Designing a nanobody against the sulfur carrier subunit of molybdopterin synthase

The target was the sulfur carrier subunit of molybdopterin synthase from Bacillales, a small protein that supplies sulfur for making the molybdenum cofactor. Its binding site combined hydrophobic side chains with an acidic stretch, mostly in loops. The binder was a 122-residue nanobody, numbered here sequentially along the chain.

Target sequence: MIKVLFFAGMQEAAGTSEMTWDRETVTVEEVRKHVQEVYPQLVQAGVVPVAVNEEFAGEEDPVQAGDTVAFIPPVSGG

Starting nanobody: QVQLQESGGGLVQAGGSLRLSCAASGRTDSILSMGWFRQAPGKEREFVAAVSWSTGRTYNADSVKGRFTISRDNAKNTVSLQMNSLKPEDTAVYYCAALVRDDELGMRHAYWGQGTQVTVSS

Modelled complex:
Amino acid sequence: MIKVLFFAGMQEAAGTSEMTWDRETVTVEEVRKHVQEVYPQLVQAGVVPVAVNEEFAGEEDPVQAGDTVAFIPPVSGG
Amino acid sequence: QVQLQESGGGLVQAGGSLRLSCAASGRTDSILSMGWFRQAPGKEREFVAAVSWSTGRTYNADSVKGRFTISRDNAKNTVSLQMNSLKPEDTAVYYCAALVRDDELGMRHAYWGQGTQVTVSS
Repeated sequence: MIKVLFFAGMQEAAGTSEMTWDRETVTVEEVRKHVQEVYPQLVQAGVVPVAVNEEFAGEEDPVQAGDTVAFIPPVSGG
Repeated sequence: QVQLQESGGGLVQAGGSLRLSCAASGRTDSILSMGWFRQAPGKEREFVAAVSWSTGRTYNADSVKGRFTISRDNAKNTVSLQMNSLKPEDTAVYYCAALVRDDELGMRHAYWGQGTQVTVSS
């Protein structure tokens, strides 16, 4: 199980703070596509930064069962 | 409440090198990771490199592996990006980012610097 976290406006638009995906190994890019399939209203899911297990990650980085993927919307001001 | 200040950008010829620096100030005790993103004109901001605060492990985008090295200054809340073998395609505004845990809101935030321009000429 891969756990996906949403915050702020993405949490509001999704109607939840988290989802799960039953996969063994995928990439960050694949997680983005899956999130967009489940929640088409999350139009920014393709562009906001992603953290895997609390570390910034690139699109090609692996995501495995047991990992947590957080979509990190930008903070305004500052 | 984290402020980030980038430095080290500039104009350089292809094949050259630059070293970017980013200093974090303010409430830095909750930093989980710091890294670099870049945005070329007309493109979305993309990940470049990051370092984990707890483990010191580094991560690089495939497009910069072998050419860019991120490092952390252990005595300061500072990260640097050594950019070697620069290509015109590396031209962008480079943003420092800090991933911060906000326990009061049960959230994670990304704080961003104002960016530093890197221009690579042929």

In the starting model, the nanobody's framework lay against target Val47, Pro49 and Phe56 through Gly58. CDR1 met target Glu54, CDR2 met Glu55, and CDR3 reached Phe7, Ala8, Glu54, Phe56, Ile72 and Val75. All structures and effects on binding were computed, not measured, and reflect how a structure prediction model judged the interface. Each round made one mutation in the incumbent, the best design up to that point.

Round 1 tested R108L in CDR3, and binding was expected to increase greatly relative to the starting design. Arg108 had rested against target Phe7 and formed a salt bridge with Glu54. Leucine gave up the salt bridge but still touched both residues and also reached Ile72, suggesting that this partly hydrophobic spot suited a nonpolar side chain. Elsewhere, binder Ser33 gained contact with target Glu55 and a hydrogen bond to the Phe56 backbone. The variant became the incumbent.

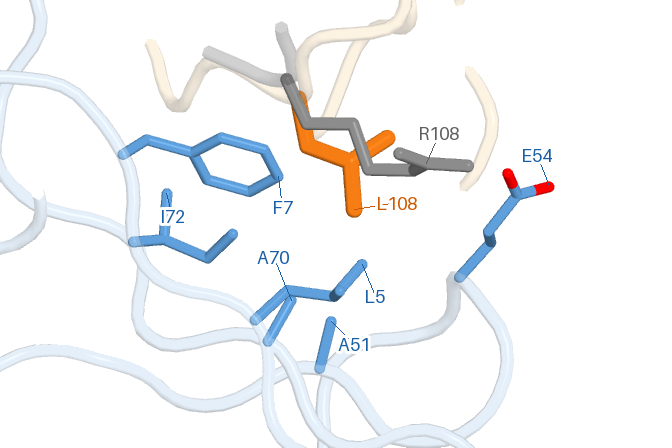
R108L near target Phe7, Glu54 and Ile72, with the old side chain in gray, the new one in orange and target residues in blue. Throughout, dashed lines are the polar contacts of just the one model drawn; a bond that most other predictions lack is treated as absent in the text.

The S52Y variant of round 2 was predicted to bind much more weakly than the incumbent. Ser52, in CDR2, had hydrogen-bonded to target Glu55. Tyrosine stayed against the glutamate without making that bond, and binder Ser33 lost its own contact with Glu55. The rigid ring probably fitted poorly here, and serine was retained.

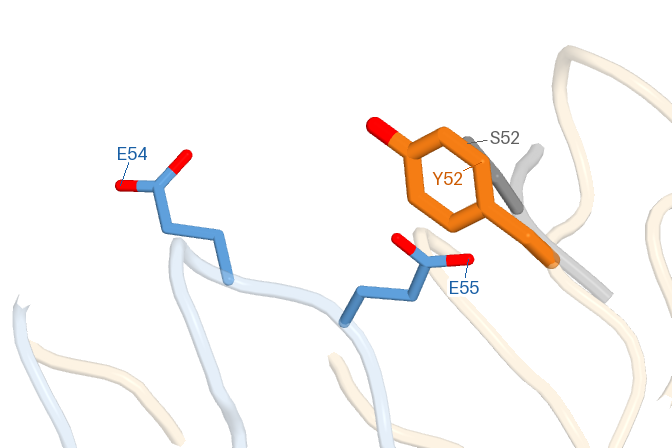
S52Y beside target Glu54 and Glu55.

In round 3, Y59K made the modelled interaction stronger. Tyr59 in CDR2 had hydrogen-bonded to target Glu55, whereas lysine only grazed Val52, Glu55, Phe56, Ala57 and Asp61. Direct contacts did not explain the gain, although a positive charge may have suited the acidic surroundings. Y59K was carried forward with R108L.

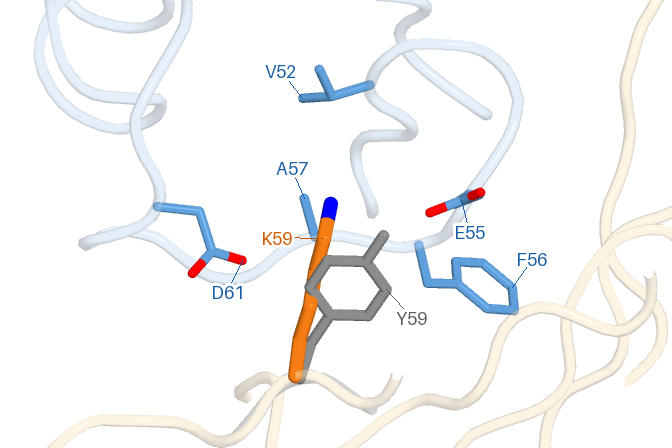
Y59K with target Val52, Glu55, Phe56, Ala57 and Asp61.

With M107E in round 4, binding was expected to stay level. Methionine at this CDR3 position lay against target Phe7, and glutamate did the same, perhaps through the methylene groups of its side chain. The incumbent was unchanged.

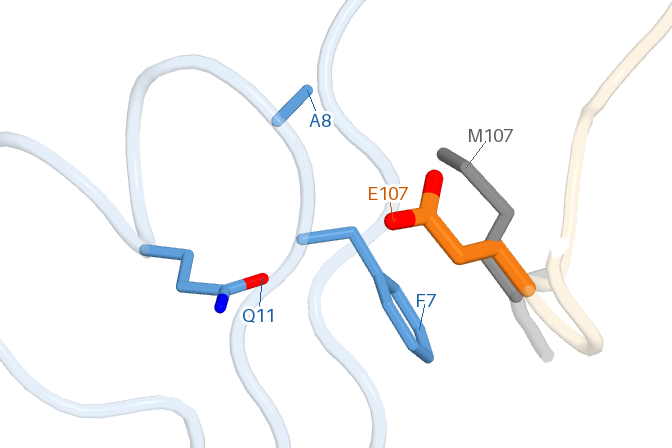
M107E near target Phe7, Ala8 and Gln11.

Round 5 tested S52Y again, now alongside Lys59, and the variant was predicted to bind more weakly than the incumbent. The hydrogen bond to target Glu55 again disappeared. Binder Ser33 lost both its Glu55 contact and its bond to the Phe56 backbone, and binder Ala50 came away from Phe56. A new salt bridge from Lys59 to target Asp61 apparently could not compensate, and the mutation was discarded.

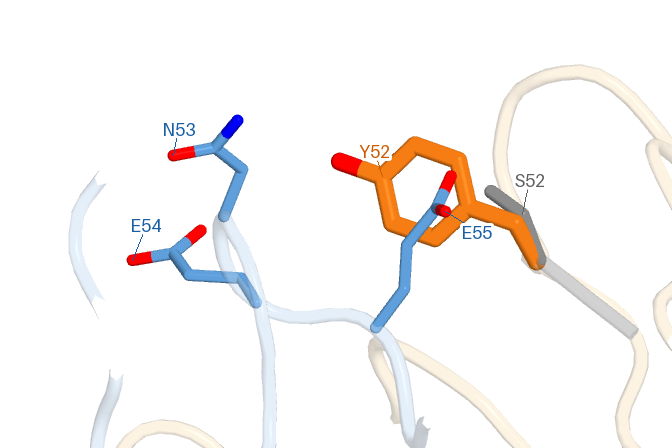
S52Y with target Asn53, Glu54 and Glu55.

In round 6, S33V in CDR1 made the modelled interaction far weaker. Valine touched target Glu55 and Phe56 but, having no hydroxyl, lacked serine's hydrogen bond to the Phe56 backbone. Binder Leu99, His109 and Ala110 lost contact with target Glu55, Val75 and Phe56, respectively, while Lys59 gained a salt bridge with Asp61 and Trp112 reached Pro74. Such scattered changes suggested that serine helped seat the whole nanobody, and it was kept.

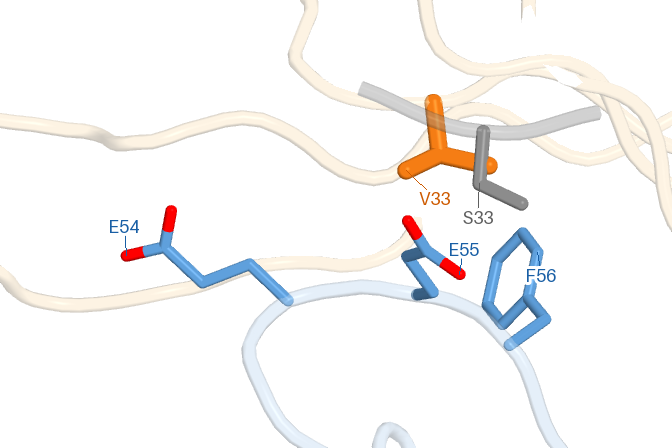
S33V beside target Glu54, Glu55 and Phe56.

Once A110E was introduced in round 7, binding was expected to decrease. Ala110 in CDR3 had sat against the ring of target Phe56, while glutamate lay against Ile72 instead. A longer, charged side chain was probably ill suited to these nonpolar neighbors, and alanine stayed.

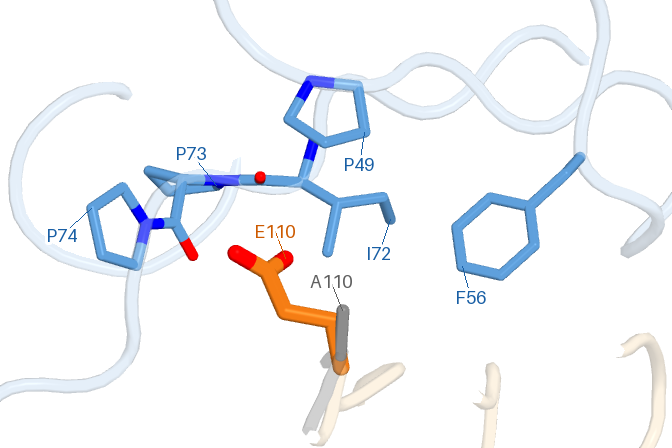
A110E among target Pro49, Phe56, Ile72, Pro73 and Pro74.

The L32S variant of round 8 was predicted to bind on par with the incumbent. Leu32 in CDR1 leaned on target Glu54. Serine preserved the contact and added a hydrogen bond to that residue's backbone, which may have offset its smaller surface. The mutation was not adopted.

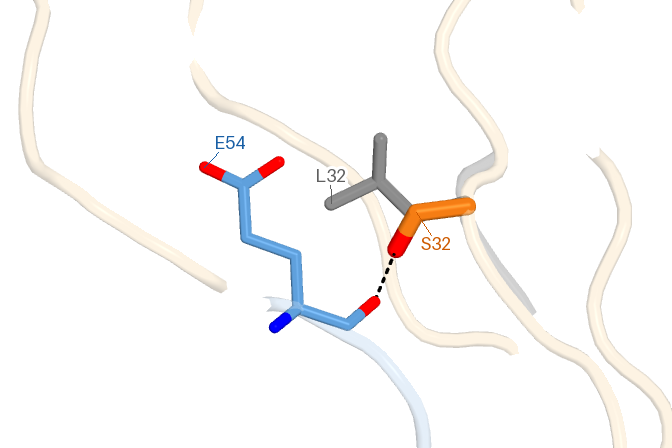
L32S beside target Glu54.

In round 9, R57E made the modelled interaction neither stronger nor weaker. It replaced a salt bridge between this CDR2 position and target Glu55 with a pair of neighboring negative charges. The contacts would have suggested a penalty, so the pairing may have contributed little, as is common for salt bridges exposed to water. Arg57 remained.

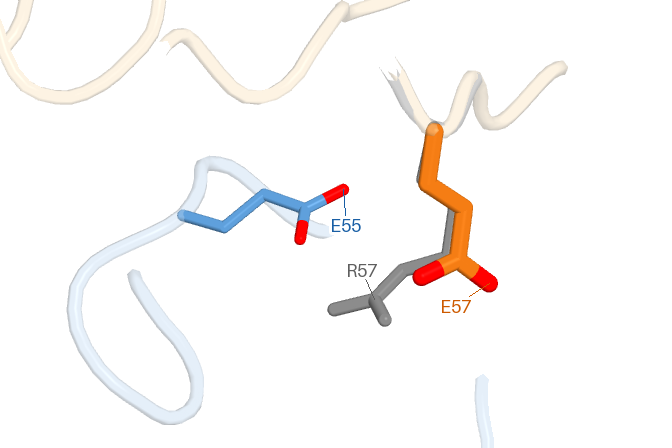
R57E near target Glu55.

Round 10 tested L32N, and binding was expected to stay level. Asparagine exchanged leucine's nonpolar contact with target Glu54 for a hydrogen bond to the same residue. As with serine, the trade seemed even, and leucine was retained.

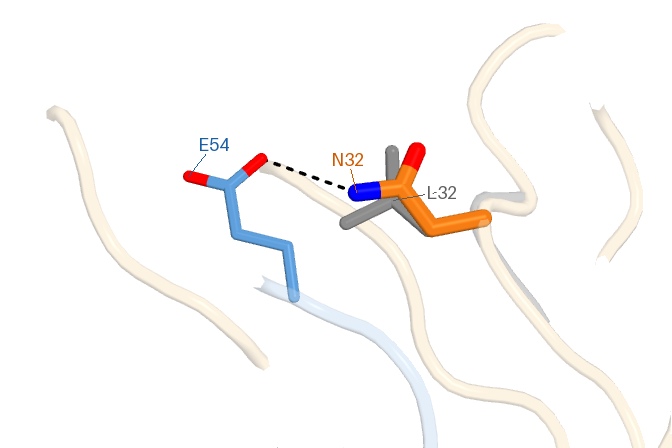
L32N beside target Glu54.

The H109V variant of round 11 was predicted to bind more strongly than the incumbent. Both histidine and valine at this CDR3 position lay against target Val75, so no new partner accounted for the gain. A compact aliphatic group plausibly matched that hydrophobic side chain better than a polar imidazole did. H109V joined R108L and Y59K in the incumbent.

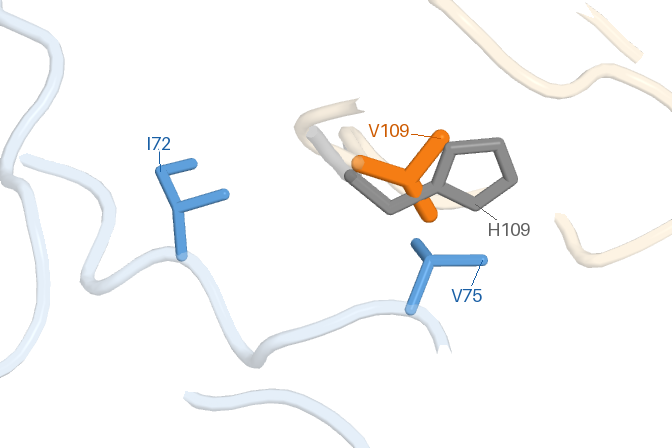
H109V near target Ile72 and Val75.

In round 12, A98I in CDR3 left the modelled interaction about as strong as before. Alanine had only brushed target Phe56, and isoleucine did no more. The added bulk apparently found no useful surface, and it was not carried forward.

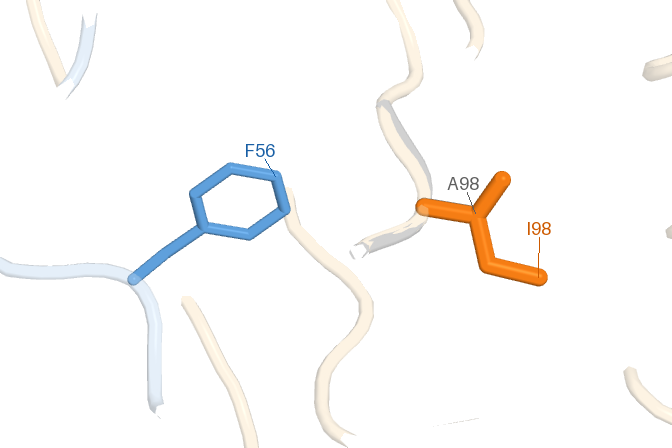
A98I near target Phe56.

With S33Y in round 13, binding was expected to fall sharply. Serine had touched target Glu55 and hydrogen-bonded to the Phe56 backbone, but the tyrosine variant could not be placed reliably on the target, so its contacts were uncertain. Together with S33V, the result suggested a need for a small polar side chain. Ser33 stayed.

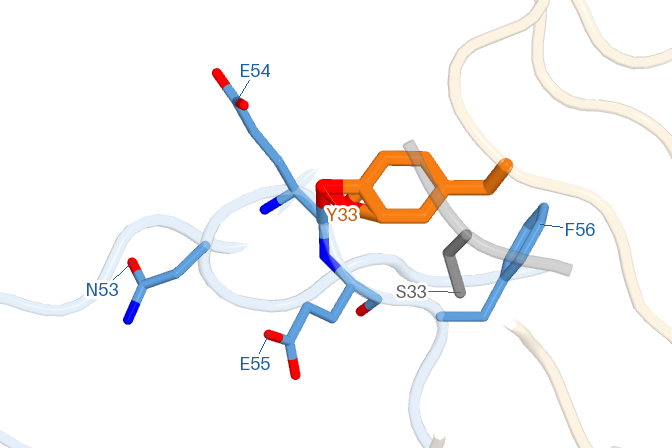
S33Y with target Asn53, Glu54, Glu55 and Phe56.

The R57G variant of round 14 was predicted to bind about as well as the incumbent. Removing the side chain abolished the salt bridge to target Glu55 and left this position without a consistent partner, while binder Lys59 gained contact with target Ala57. The salt bridge again appeared dispensable, and the incumbent stood.

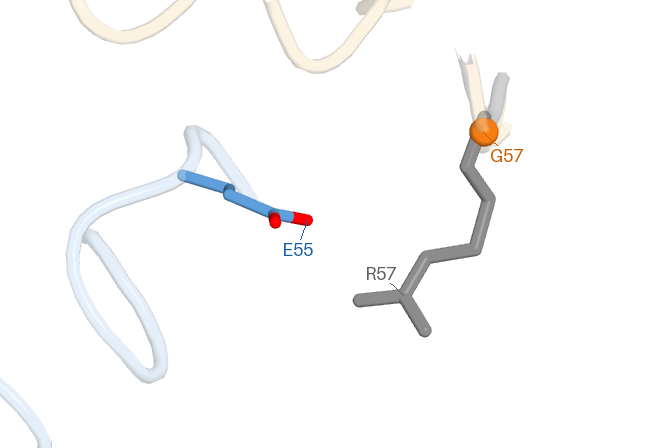
R57G near target Glu55.

In round 15, R57M made no appreciable difference to the modelled interaction. Methionine offered a long, uncharged side chain, which lost the bridge to target Glu55 and formed no lasting contact in its place. It was not adopted.

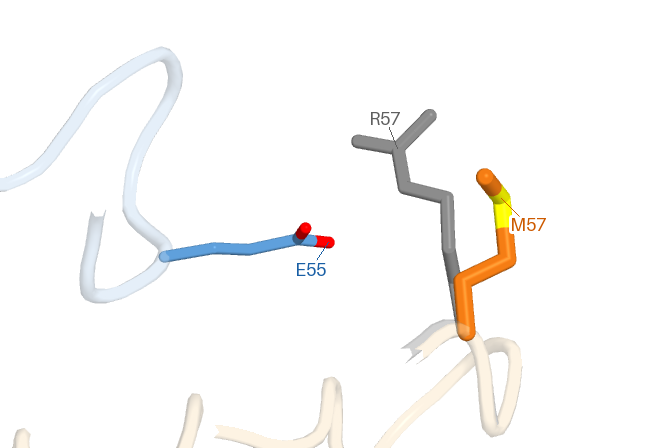
R57M near target Glu55.

Once S52R was introduced in round 16, binding was expected to stay level. Arginine replaced serine's hydrogen bond to target Glu55 with a salt bridge and also bonded to the Asn53 backbone. Binder Lys59 gained contact with Glu55 and a salt bridge to Asp61. Size alone therefore could not explain the tyrosine results; more likely, the flexible arginine could supply a polar partner for Glu55 where the ring could not. With no net gain, Ser52 remained.

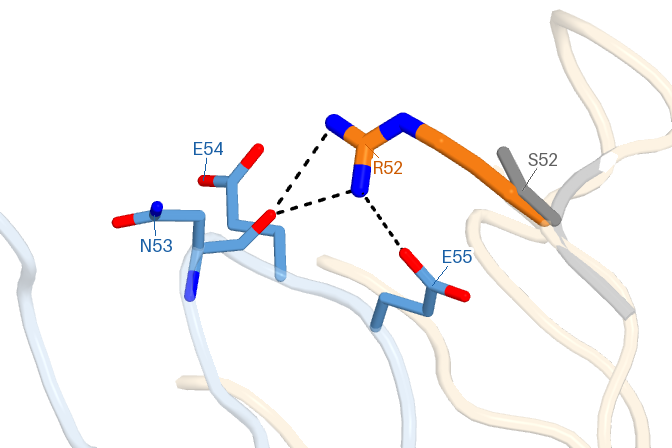
S52R with target Asn53, Glu54 and Glu55.

The R57Y variant of round 17 was predicted to match the incumbent in binding. Tyrosine merely skimmed target Glu55, where arginine had formed a salt bridge. Acidic, minimal, aliphatic and aromatic replacements had now all been tolerated, and the incumbent was unchanged.

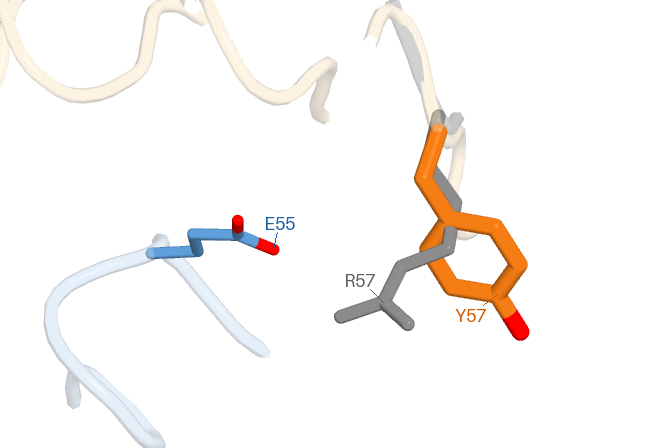
R57Y near target Glu55.

Round 18 tested L32N again, now with Val109 present, and it made the modelled interaction neither stronger nor weaker. In place of leucine's nonpolar contact, asparagine hydrogen-bonded to both the side chain and the backbone of target Glu54, while binder Ser52 lost its close fit against Glu55. The extra bonding brought no evident advantage, so Leu32 stayed.

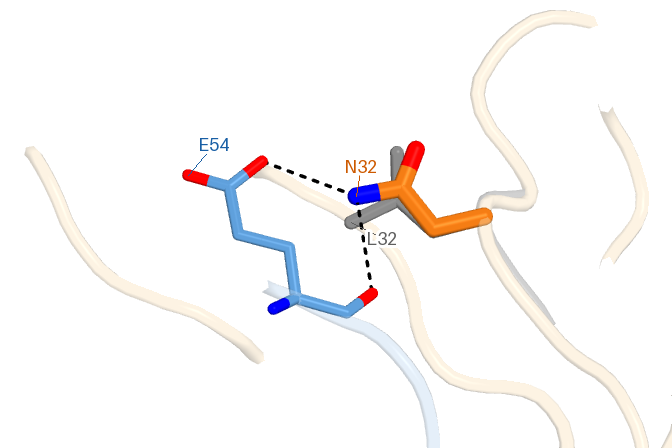
L32N with target Glu54.

With G35I in round 19, binding was expected to decrease greatly. Gly35 in CDR1 had made only glancing contact with target Phe56. Isoleucine pressed against that ring, but binder Phe37 lost contact with it, and Ser33 lost its Glu55 contact and its bond to the Phe56 backbone. A new main-chain hydrogen bond from binder Ala110 to target Val75 and a contact from Trp112 to Pro74 did not make up for this. Glycine probably left room that Phe56 needed, and it was retained.

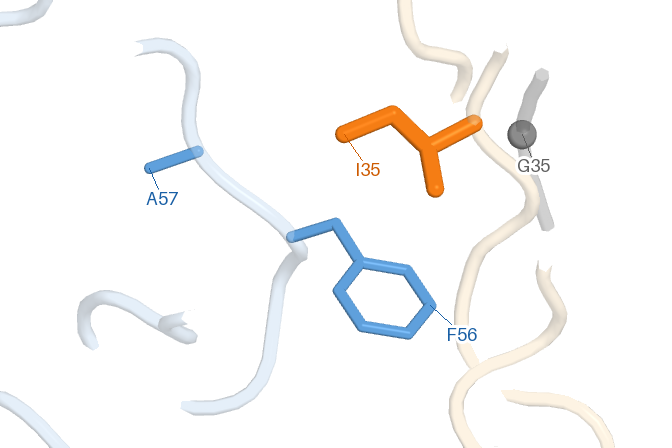
G35I beside target Phe56 and Ala57.

The best design overall carried Y59K, R108L and H109V. Its interface was modelled with confidence, and it was predicted to bind far more strongly than the starting nanobody.

Final nanobody: QVQLQESGGGLVQAGGSLRLSCAASGRTDSILSMGWFRQAPGKEREFVAAVSWSTGRTKNADSVKGRFTISRDNAKNTVSLQMNSLKPEDTAVYYCAALVRDDELGMLVAYWGQGTQVTVSS

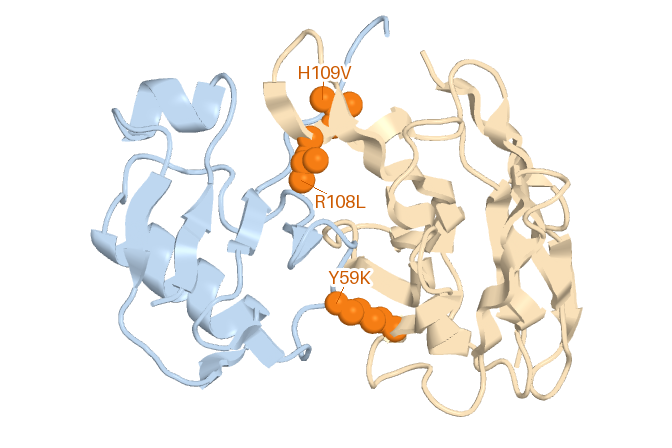
The final complex, with the target in pale blue, the binder in pale orange and the side chains that differ from the start as orange spheres.

The predictions favored a binder that enclosed target Phe56 without crowding it. Binder Phe37, Phe47, Ala50, Ala97, Leu99 and Ala110 surrounded that residue, although of these only Ala110 was varied. Gly35 appeared to leave it space, and the small, polar Ser33 bonded to its backbone. Over target Phe7, Ile72 and Val75, the predictions favored aliphatic side chains, leucine at binder position 108 and valine at 109, even at the cost of a salt bridge.

Along the target's acidic stretch, they favored a side chain at binder position 52 that could bond to Glu55, either serine or arginine, and lysine over tyrosine at 59. Binder positions 32, 57, 98 and 107 accepted every replacement tried without a predicted gain. The changes to avoid were added bulk at 35, a larger or nonpolar residue at 33, tyrosine at 52 and glutamate at 110, each of which disturbed the modelled fit around target Glu55 or Phe56.